Start with a phenylalanine. It sits at the beginning of a helix on our target, just behind a serine-glycine-alanine-threonine stretch, and it offers a binder something flat and aromatic to lean on. Around it the surface is mostly polar, with acids, a few bases, and a loop whose backbone is open to hydrogen bonds. The target is an FMN-binding domain-containing protein from Actinomycetes, and the sequence we work with may be one domain of it.

Target sequence: MTGDAVSTRYGDVQVQITVAGGKVTAATVTEVPWSDHKDQEINSRAVPILNDEAVSAQSSSIDMVSGATFTSEGYIQSLQSALDQAGL

The binder is a small helical protein of 71 residues, and its second and third helices face the target.

Starting design: NEIIRREASAMIIIIRELRRKTKDEEQKLEFRVAERNLLKLKRNAGAPGAEKKLRRLTDEFVYLVKDFYAQ

This is the structural model for those sequences.
């Protein structure tokens, strides 16, 4: 299930979840700000953290990653959209 | 648990000071998020994974401090 792409001031964030047996088994990003060195530095740290939190929480109610607040907000919104599409 | 709470508290003190000093609204937001996460860790210092969370939040803290002083 792929959530909506969510625009942030630094670019789009889009999350894809894998669902098996009514559970989120994995989360990954299909879009995240990546255009310059600072984006890459921020989001290479933030994305794995957010993916782990999404699976652990089984919901969009996850902690933001400080240093990546706008990415975290976009992630949460796209994750909620993906969960809605999956009927979770 | 005492070590986790103590380290989180030390970082919170520094975060509050830096948030007061910065004029950048985005940086203030980043410090506020960091403080919230550390306060939550203090409340849950005995929970499974608390040591891993401390390491992660410490890495985020170091990033924010470096960013503050790079301006």
């Amino acid at each position: 299930m792929t959530g909506d792409a969510v625009s942030t001031r630094y670019g789009d964030v889009q999350v894809q979840i894998t669902v098996a047996g009514g559970k989120v088994t994995a989360a990954t990003v299909t879009e995240v700000p990546w255009s310059d060195h600072k984006d890459q530095e921020i989001n290479s740290r933030a994305v794995p953290i957010l993916n782990d939190e999404a699976v652990s929480a089984q919901s969009s109610s996850i902690d933001m990653v400080s240093g990546a607040t706008f990415t975290s907000e976009g992630y949460i919104q796209s994750l909620q959209s993906a969960l809605d599409q999956a009927g979770l | 648990n005492e070590i986790i709470r103590r380290e989180a508290s030390a970082m919170i003190i520094i975060i509050r000071e830096l948030r007061r000093k910065t004029k950048d609204e985005e940086q203030k937001l980043e410090f506020r998020v960091a403080e919230r996460n550390l306060l939550k860790l203090k409340r849950n210092a005995g929970a499974p994974g608390a040591e891993k969370k401390l390491r992660r939040l410490t890495d985020e803290f170091v990033y924010l401090v470096k960013d503050f002083y790079a301006q």

Keep one thing in mind throughout: the structures are computed, and the binding effects, however plausible, are predictions and not measurements.

Now the starting interface. On the binder's helix 2, E26 pairs with the target's R9 and also meets Y10 and F70. L29 rests on T69. E30 hydrogen-bonds to the backbone of G67, A68 and T69, V33 sits against M64, S66 and T69, N37 reaches the backbone of M64, and K40 pairs with D63. On helix 3, K53 pairs with D63, R56 with E53, and D67 with K38, while E60, Y63 and L64 cover the stretch from R45 to S66 and G67. That is our first baseline.

The first variant carries L29F, K53M and E60R. In the baseline, L29 touches T69, K53 makes a salt bridge with D63, and E60 packs against V65 and hydrogen-bonds to S66. Here the three replacements together are predicted to lower binding, so the baseline stays. The model gives no trustworthy placement for this variant, so its new contacts can't be read. One likely contributor is charge: K53M removes the positive partner of D63. But the three came together, and none can be blamed alone.

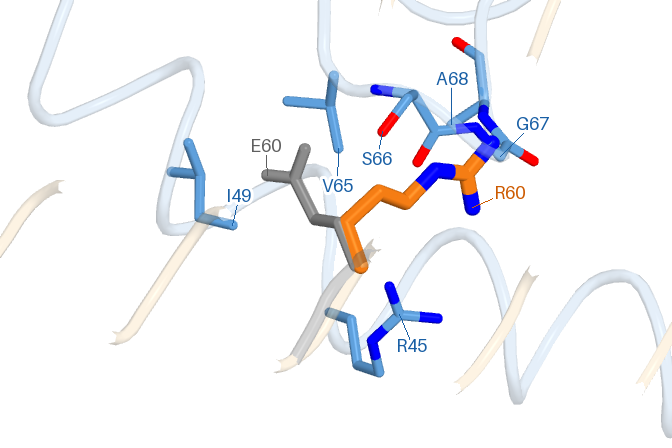
Close-up of E60R, with the old side chain in gray, the new one in orange and target residues including R45, V65 and S66 in blue. Only one of the repeated predictions is pictured each time, with dashes for its possible hydrogen bonds; a bond that most other predictions lack is treated as absent in the text.

Next, E60A by itself. This takes the same helix 3 glutamate, with its contacts to V65 and S66, and cuts it back to a methyl group. The E60A mutation is predicted to spare affinity for the target: it comes out about level, and the baseline is unchanged. A60 only grazes R45 and S66. Elsewhere K52 picks up a salt bridge with D52, while K53 and R56 lose theirs and L64 lets go of S66. So the glutamate's hydrogen bonds are probably not essential, at least when the rest of the interface can shift.

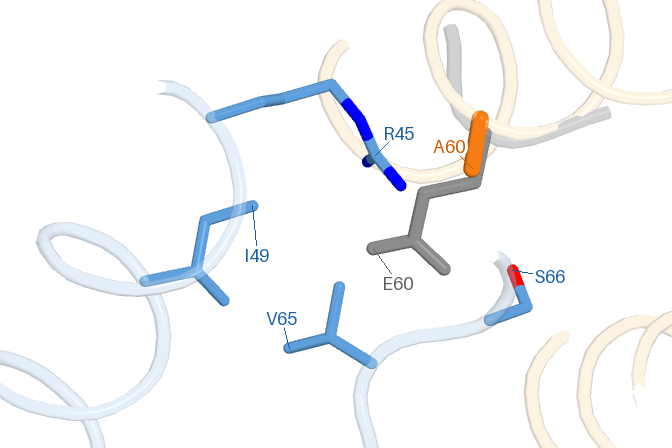
Close-up of E60A, with R45, I49, V65 and S66 of the target.

Now R56Y, also on helix 3. The arginine packs on I49 and makes a salt bridge with E53. Introduce R56Y and what you get is a predicted improvement in binding, so Y56 joins the baseline. The tyrosine still packs on I49. It gives up the charge pairing with E53, but K53 now takes up that acid, and K52 pairs with D52. A likely reading is that an aromatic ring suits I49 while the neighboring lysines look after the acids.

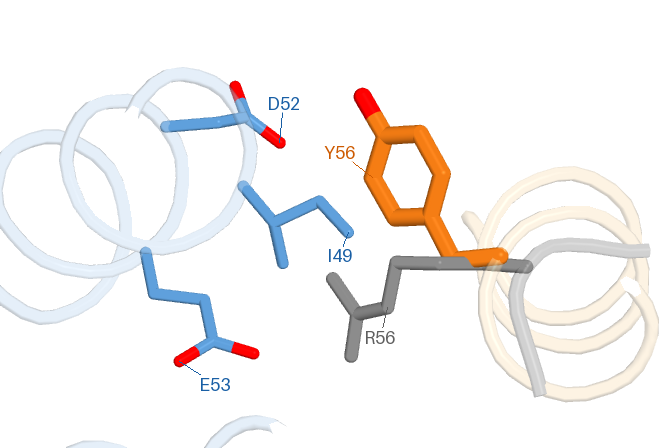
Close-up of R56Y, with I49, D52 and E53 of the target.

Over to helix 2 for L29R, a single replacement. The leucine touches T69 and little else. Comment attached to L29R: it seems not to matter for predicted binding, and the baseline keeps its leucine. The new contacts look richer than that result. R29 hydrogen-bonds to T69, lies against F70 and forms a salt bridge with E73, and V33 gains T69 as well. The contacts don't explain why this brings no gain.

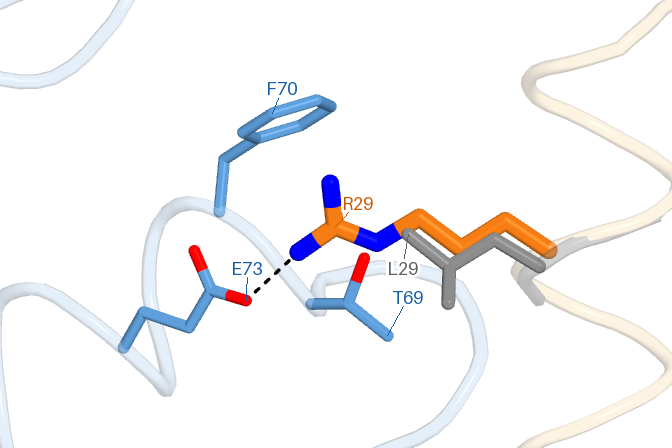
Close-up of L29R, with T69, F70 and E73 of the target.

The next variant combines L29F, E60H and L64F. L29 sits on T69, E60 works on V65 and S66, and L64 packs on S66. Re: this trio on this binder — it is predicted to bind the target far more loosely, and the baseline stands. No reliable pose comes back, so there are no new contacts to describe. Two of the changes swap leucine for a bulkier aromatic, and crowding is a fair suspicion, but the variant can't tell us which change does the harm.

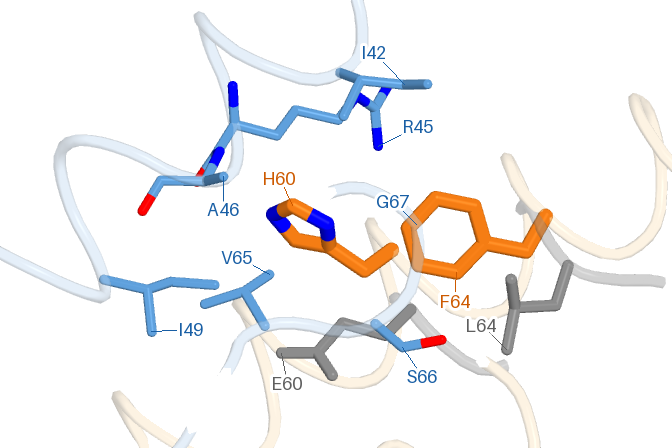
Close-up of E60H and L64F, with target residues including R45, I49, V65 and S66.

Then E26I, E60S and L64V. E26 holds a salt bridge with R9 and touches Y10 and F70; E60 has its bonds to S66; L64 packs on S66. Together these replacements likely make the binder, relative to the baseline, a tighter one, again by prediction. All three are carried forward. I26 only brushes R9, Y10 and F70, S60 now hydrogen-bonds to R45, V64 stays on S66, and Y56 gains contact with D52. On paper a salt bridge is lost, so the contacts alone don't account for the gain, and no single edit can claim it.

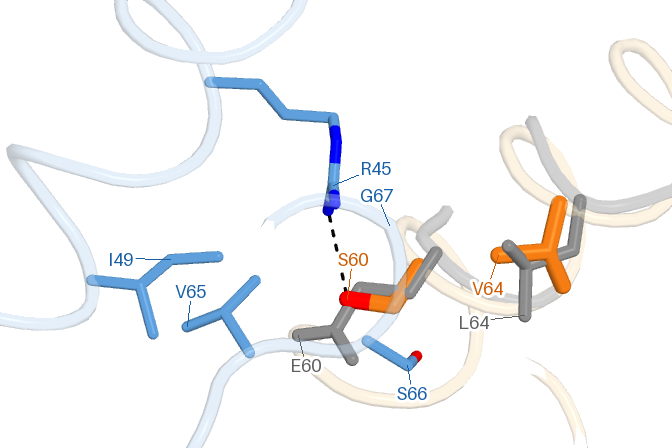
Close-up of E60S and L64V, with target residues including R45, V65, S66 and G67.

On that new baseline, try I26L, R36D and Y63M. I26 has its light touch on R9, Y10 and F70, R36 barely meets M64, and Y63 is the substantial one, packing on E41, I42, R45 and G67. Here the set is predicted to lower binding by a wide margin, so it is dropped. The pose can't be trusted. Y63M gives up an aromatic ring that covers a good deal of the target, which may matter, though R36D also reverses a charge in the same variant.

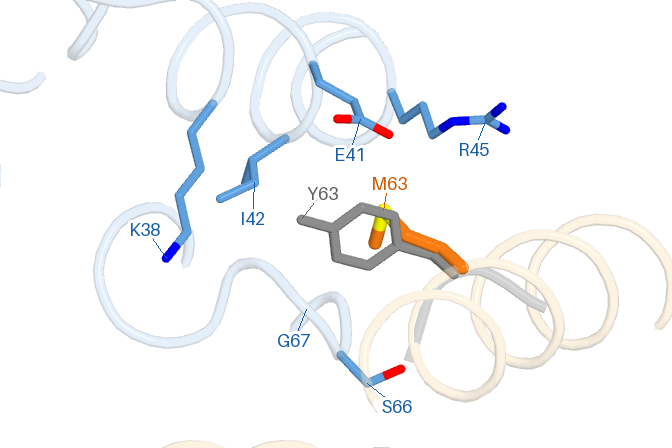
Close-up of Y63M, with target residues including E41, I42, R45 and G67.

The next three replacements all sit on helix 3: K53R, V64Y and D67Y. K53 bridges E53 and D63, V64 packs on S66, and D67 pairs with K38. The combined mutation is predicted to compromise affinity for the target severely, and the baseline holds. Again there is no dependable placement. K53R keeps its positive charge, whereas D67Y removes the negative partner of K38, and V64Y puts a large ring where a small side chain was. Either of those last two could plausibly hurt; the variant doesn't separate them.

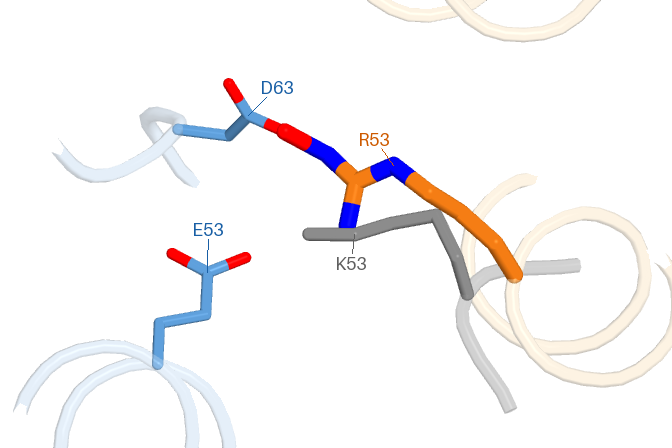
Close-up of K53R, with E53 and D63 of the target.

Now L29K, K53M and D67L. L29 currently lies on T69 and F70, K53 bridges E53 and D63, and D67 pairs with K38. Introduce these three and what you get is a steep predicted decline in binding. They are not kept, and the model settles on no clear pose. The simplest inference is electrostatic: K53M and D67L each swap a charged side chain for a neutral one, leaving target charges without their partners. What L29K does on its own stays unknown.

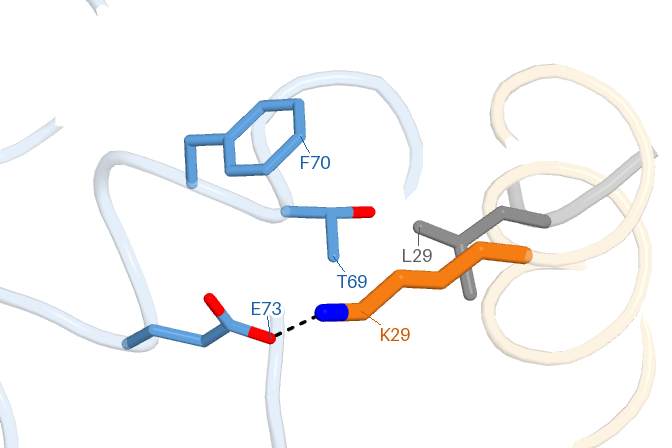
Close-up of L29K, with T69, F70 and E73 of the target.

Next come L29S, Y56E and S60N. L29 lies on T69 and F70, Y56 packs on I49 and D52 and hydrogen-bonds to D52, and S60 hydrogen-bonds to R45. Comment attached to this trio: it seems to hurt predicted binding badly, and the baseline is unchanged. This time the contacts can be read. S29 hardly meets T69, N60 keeps its bond to R45, and E56 still packs on I49 but brings a negative charge close to E53. K52 also loses its bridge to D52. Like charges repelling is a reasonable suspect, with the shared-blame caution as before.

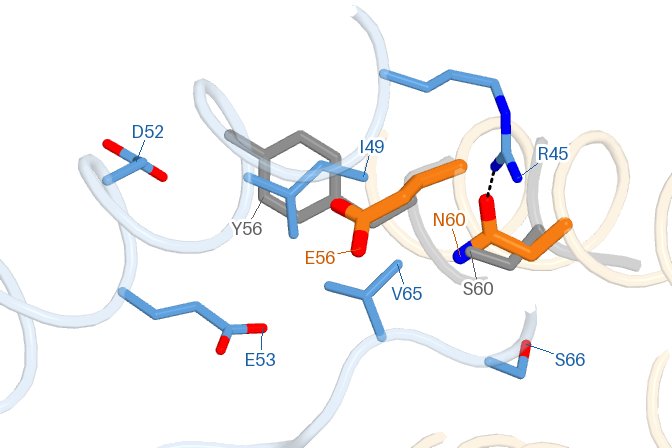
Close-up of Y56E and S60N, with target residues including R45, I49, D52 and E53.

A single replacement now: K52H, on helix 3, where the lysine makes a salt bridge with D52. Re: K52H on this binder — it is predicted to bind the target far more loosely, so K52 stays. We get no confident picture of where H52 goes. Histidine is mostly uncharged near neutral pH, so it is probably a weaker partner for an acid than lysine. And because nothing else changes, the predicted loss does belong to this position.

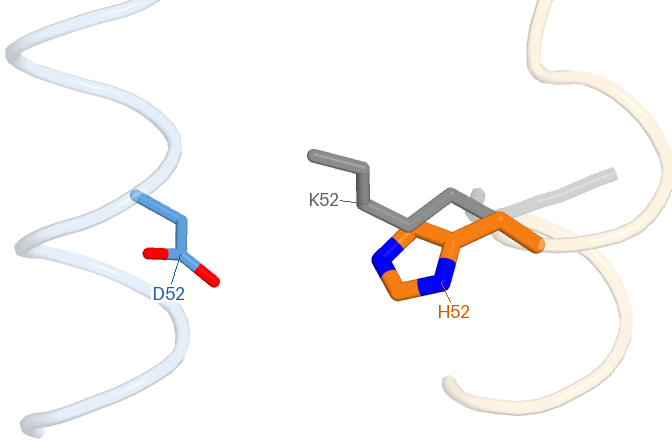
Close-up of K52H, with D52 of the target.

Then L29V, E30R and D67E. L29 covers T69 and F70, E30 hydrogen-bonds to T69 and to the backbone of G67 and T69, and D67 pairs with K38. The trio likely makes the binder, relative to the baseline, a much looser one, in prediction, and it goes no further. No usable pose emerges. D67E keeps its negative charge, while E30R reverses the charge of a side chain that is busy bonding to the loop. That reversal is a natural suspect, but not an isolated one.

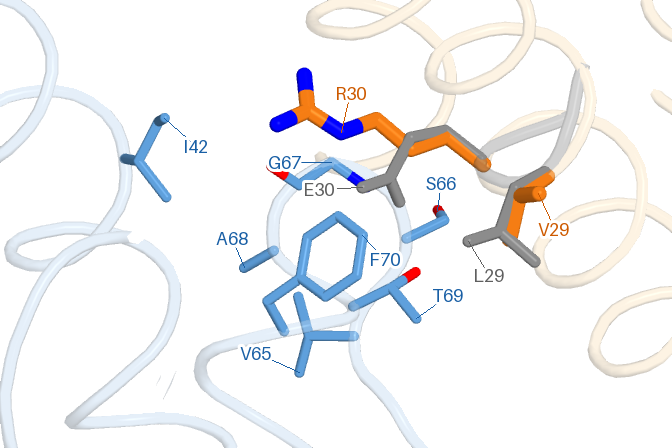
Close-up of E30R and L29V, with target residues including G67, A68, T69 and F70.

The next variant has L29Q, E30R and Y56L. The old contacts are L29 on T69 and F70, E30 on G67 and T69, and Y56 on I49 and D52. Here the three together are predicted to lower binding sharply, and the baseline remains. The placement is again too uncertain to read. Besides the charge reversal at E30, Y56L removes the polar group that lets tyrosine bond to D52. Both are plausible costs, and they can't be told apart here.

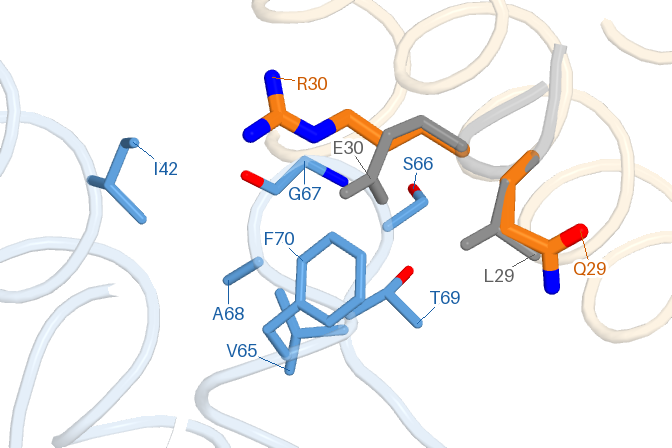
Close-up of E30R and L29Q, with target residues including G67, A68, T69 and F70.

R36W, S60D and Y63N follow. R36 only skims M64, S60 hydrogen-bonds to R45, and Y63 packs on E41, I42, R45 and G67. The combined mutation is predicted to compromise affinity for the target heavily, so none of it is adopted. The model offers no firm pose. Y63N trades a broad aromatic side chain for a small polar one, which probably gives up packing, but R36W and S60D change at the same time.

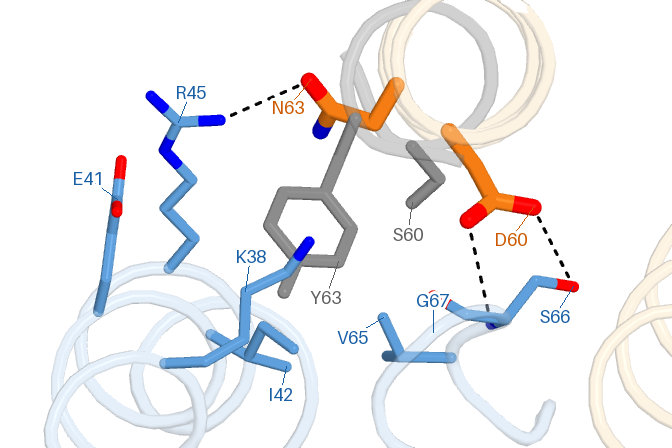
Close-up of Y63N and S60D, with target residues including E41, I42, R45 and G67.

L29R returns, alone, on a baseline that now has I26, S60 and V64. The leucine packs on T69 and F70. Introduce L29R here and what you get is a predicted improvement in binding, so R29 is carried forward. It hydrogen-bonds to T69, side chain and backbone both, stays against F70 and pairs with E73, and V33 gains T69. A positive charge facing E73 likely helps. Still, the same replacement came out level earlier, so its value seems to depend on its surroundings.

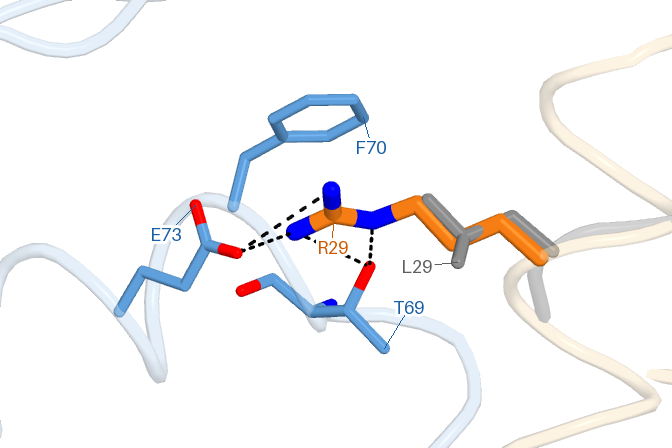
Close-up of L29R, with T69, F70 and E73 of the target.

Now I3M, Y63F and F68Y. I3, on helix 1, and F68, on helix 3, have no steady contact with the target. Y63 packs on E41, I42, R45 and G67. Comment attached to this set: it seems to help predicted binding, and all three enter the baseline. F63 packs on the same residues as before, and M3 and Y68 still have no steady contact. So the interface doesn't explain the gain. What we can say is that position 63 keeps its aromatic ring and seems to manage without the hydroxyl.

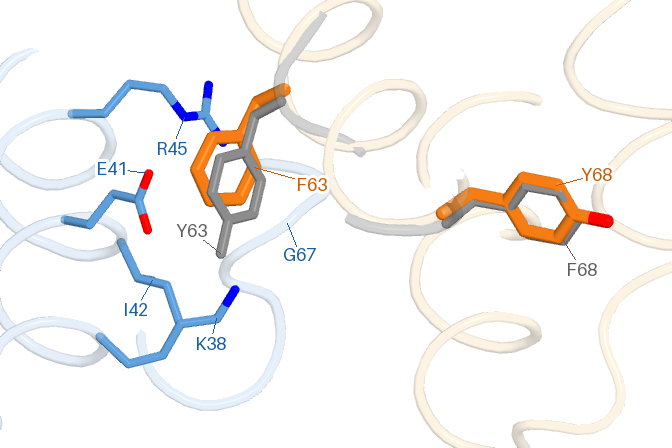
Close-up of Y63F and F68Y, with target residues including E41, I42, R45 and G67.

Back to helix 2 for R29H, E30D and V33A. R29 holds T69, F70 and E73; E30 bonds to T69 and to the backbone of G67, A68 and T69; V33 packs on M64, S66 and T69. Re: this trio on this binder — it is predicted to bind the target far more loosely, and the baseline is kept. There is no pose to rely on. All three side chains get smaller, and E30D keeps its charge but is shorter, so lost reach is a likely theme, without a single culprit.

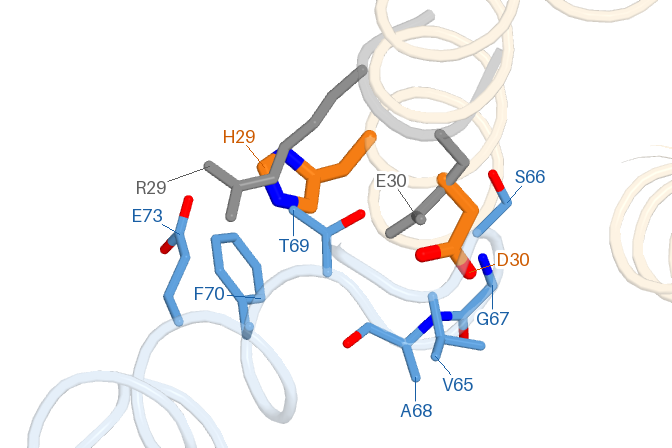
Close-up of E30D and R29H, with target residues including G67, T69, F70 and E73.

Next, T22S, Y56R and V64L. T22 is in a loop away from the target, Y56 packs on I49 and D52 and bonds to D52, and V64 packs on S66. The set likely makes the binder, relative to the baseline, a far looser one, by prediction, and it is set aside. R56 packs on I49 and pairs with D52, while L64 only grazes S66 and G67. K53 loses its bridges to E53 and D63, and F63 lets go of R45. One possible reason is that R56 competes with the nearby lysines for the same acids.

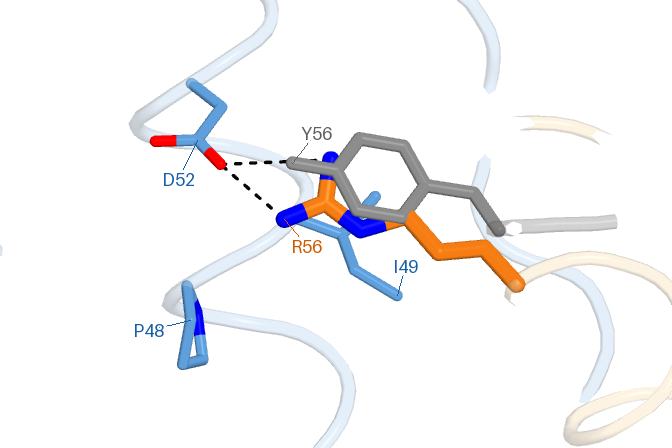
Close-up of Y56R, with P48, I49 and D52 of the target.

And N37Q, alone on helix 2. The asparagine packs on D63 and hydrogen-bonds to the backbone of M64. Here N37Q is predicted to lower binding by a large margin, and N37 stays. Q37 still packs on D63, but the bond to M64 is gone. The chemistry of the two side chains is the same and only the length differs, so the longer one probably fits this spot less well.

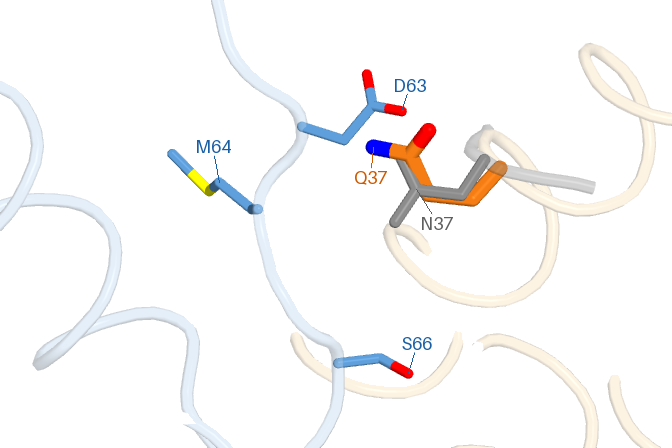
Close-up of N37Q, with D63, M64 and S66 of the target.

That leaves the baseline with M3, I26, R29, Y56, S60, F63, V64 and Y68 as the best design overall, predicted to be far better than the start.

Final design: NEMIRREASAMIIIIRELRRKTKDEIQKREFRVAERNLLKLKRNAGAPGAEKKLRYLTDSFVFVVKDYYAQ

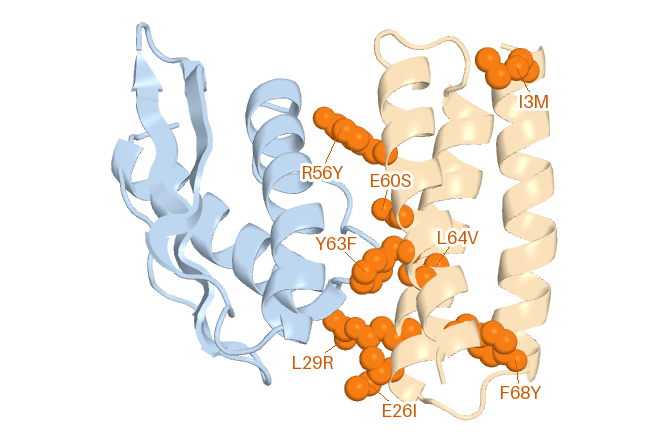
The whole final complex, target in pale blue and binder in pale orange, with the side chains that differ from the start as orange spheres.

So what does this target want from a binder? The clearest lessons come from single replacements. The predictions favor asparagine at 37, where it reaches the backbone of M64, and even one extra carbon looks costly. They favor lysine at 52, facing D52. They favor tyrosine over arginine at 56, against I49 and D52; glutamate, leucine and a return to arginine all appear in variants that fall far behind, though always in company. At 29 they favor arginine, which meets T69, F70 and E73, but only once the surroundings have changed.

Other positions are less certain because their edits came in groups. Glutamate at 30 bonds to the G67 to T69 stretch, and every variant that alters it does far worse. An aromatic at 63 covers E41, I42, R45 and G67, and the variants with methionine or asparagine there do badly. At 60, alanine alone is neutral and serine arrives with a gain, so a small side chain seems enough beside R45. Valine at 64 suits S66, while the larger side chains tried there come only in losing sets. K53 and D67 are best left as the charged partners of E53, D63 and K38.

What to avoid, then, as far as the predictions go: an acid at 56 near E53, a reversed charge at 30, and neutral side chains where a lysine faces an acid. And be wary of changing several contact residues at once. Such variants often fail in the predictions, and they rarely tell you why.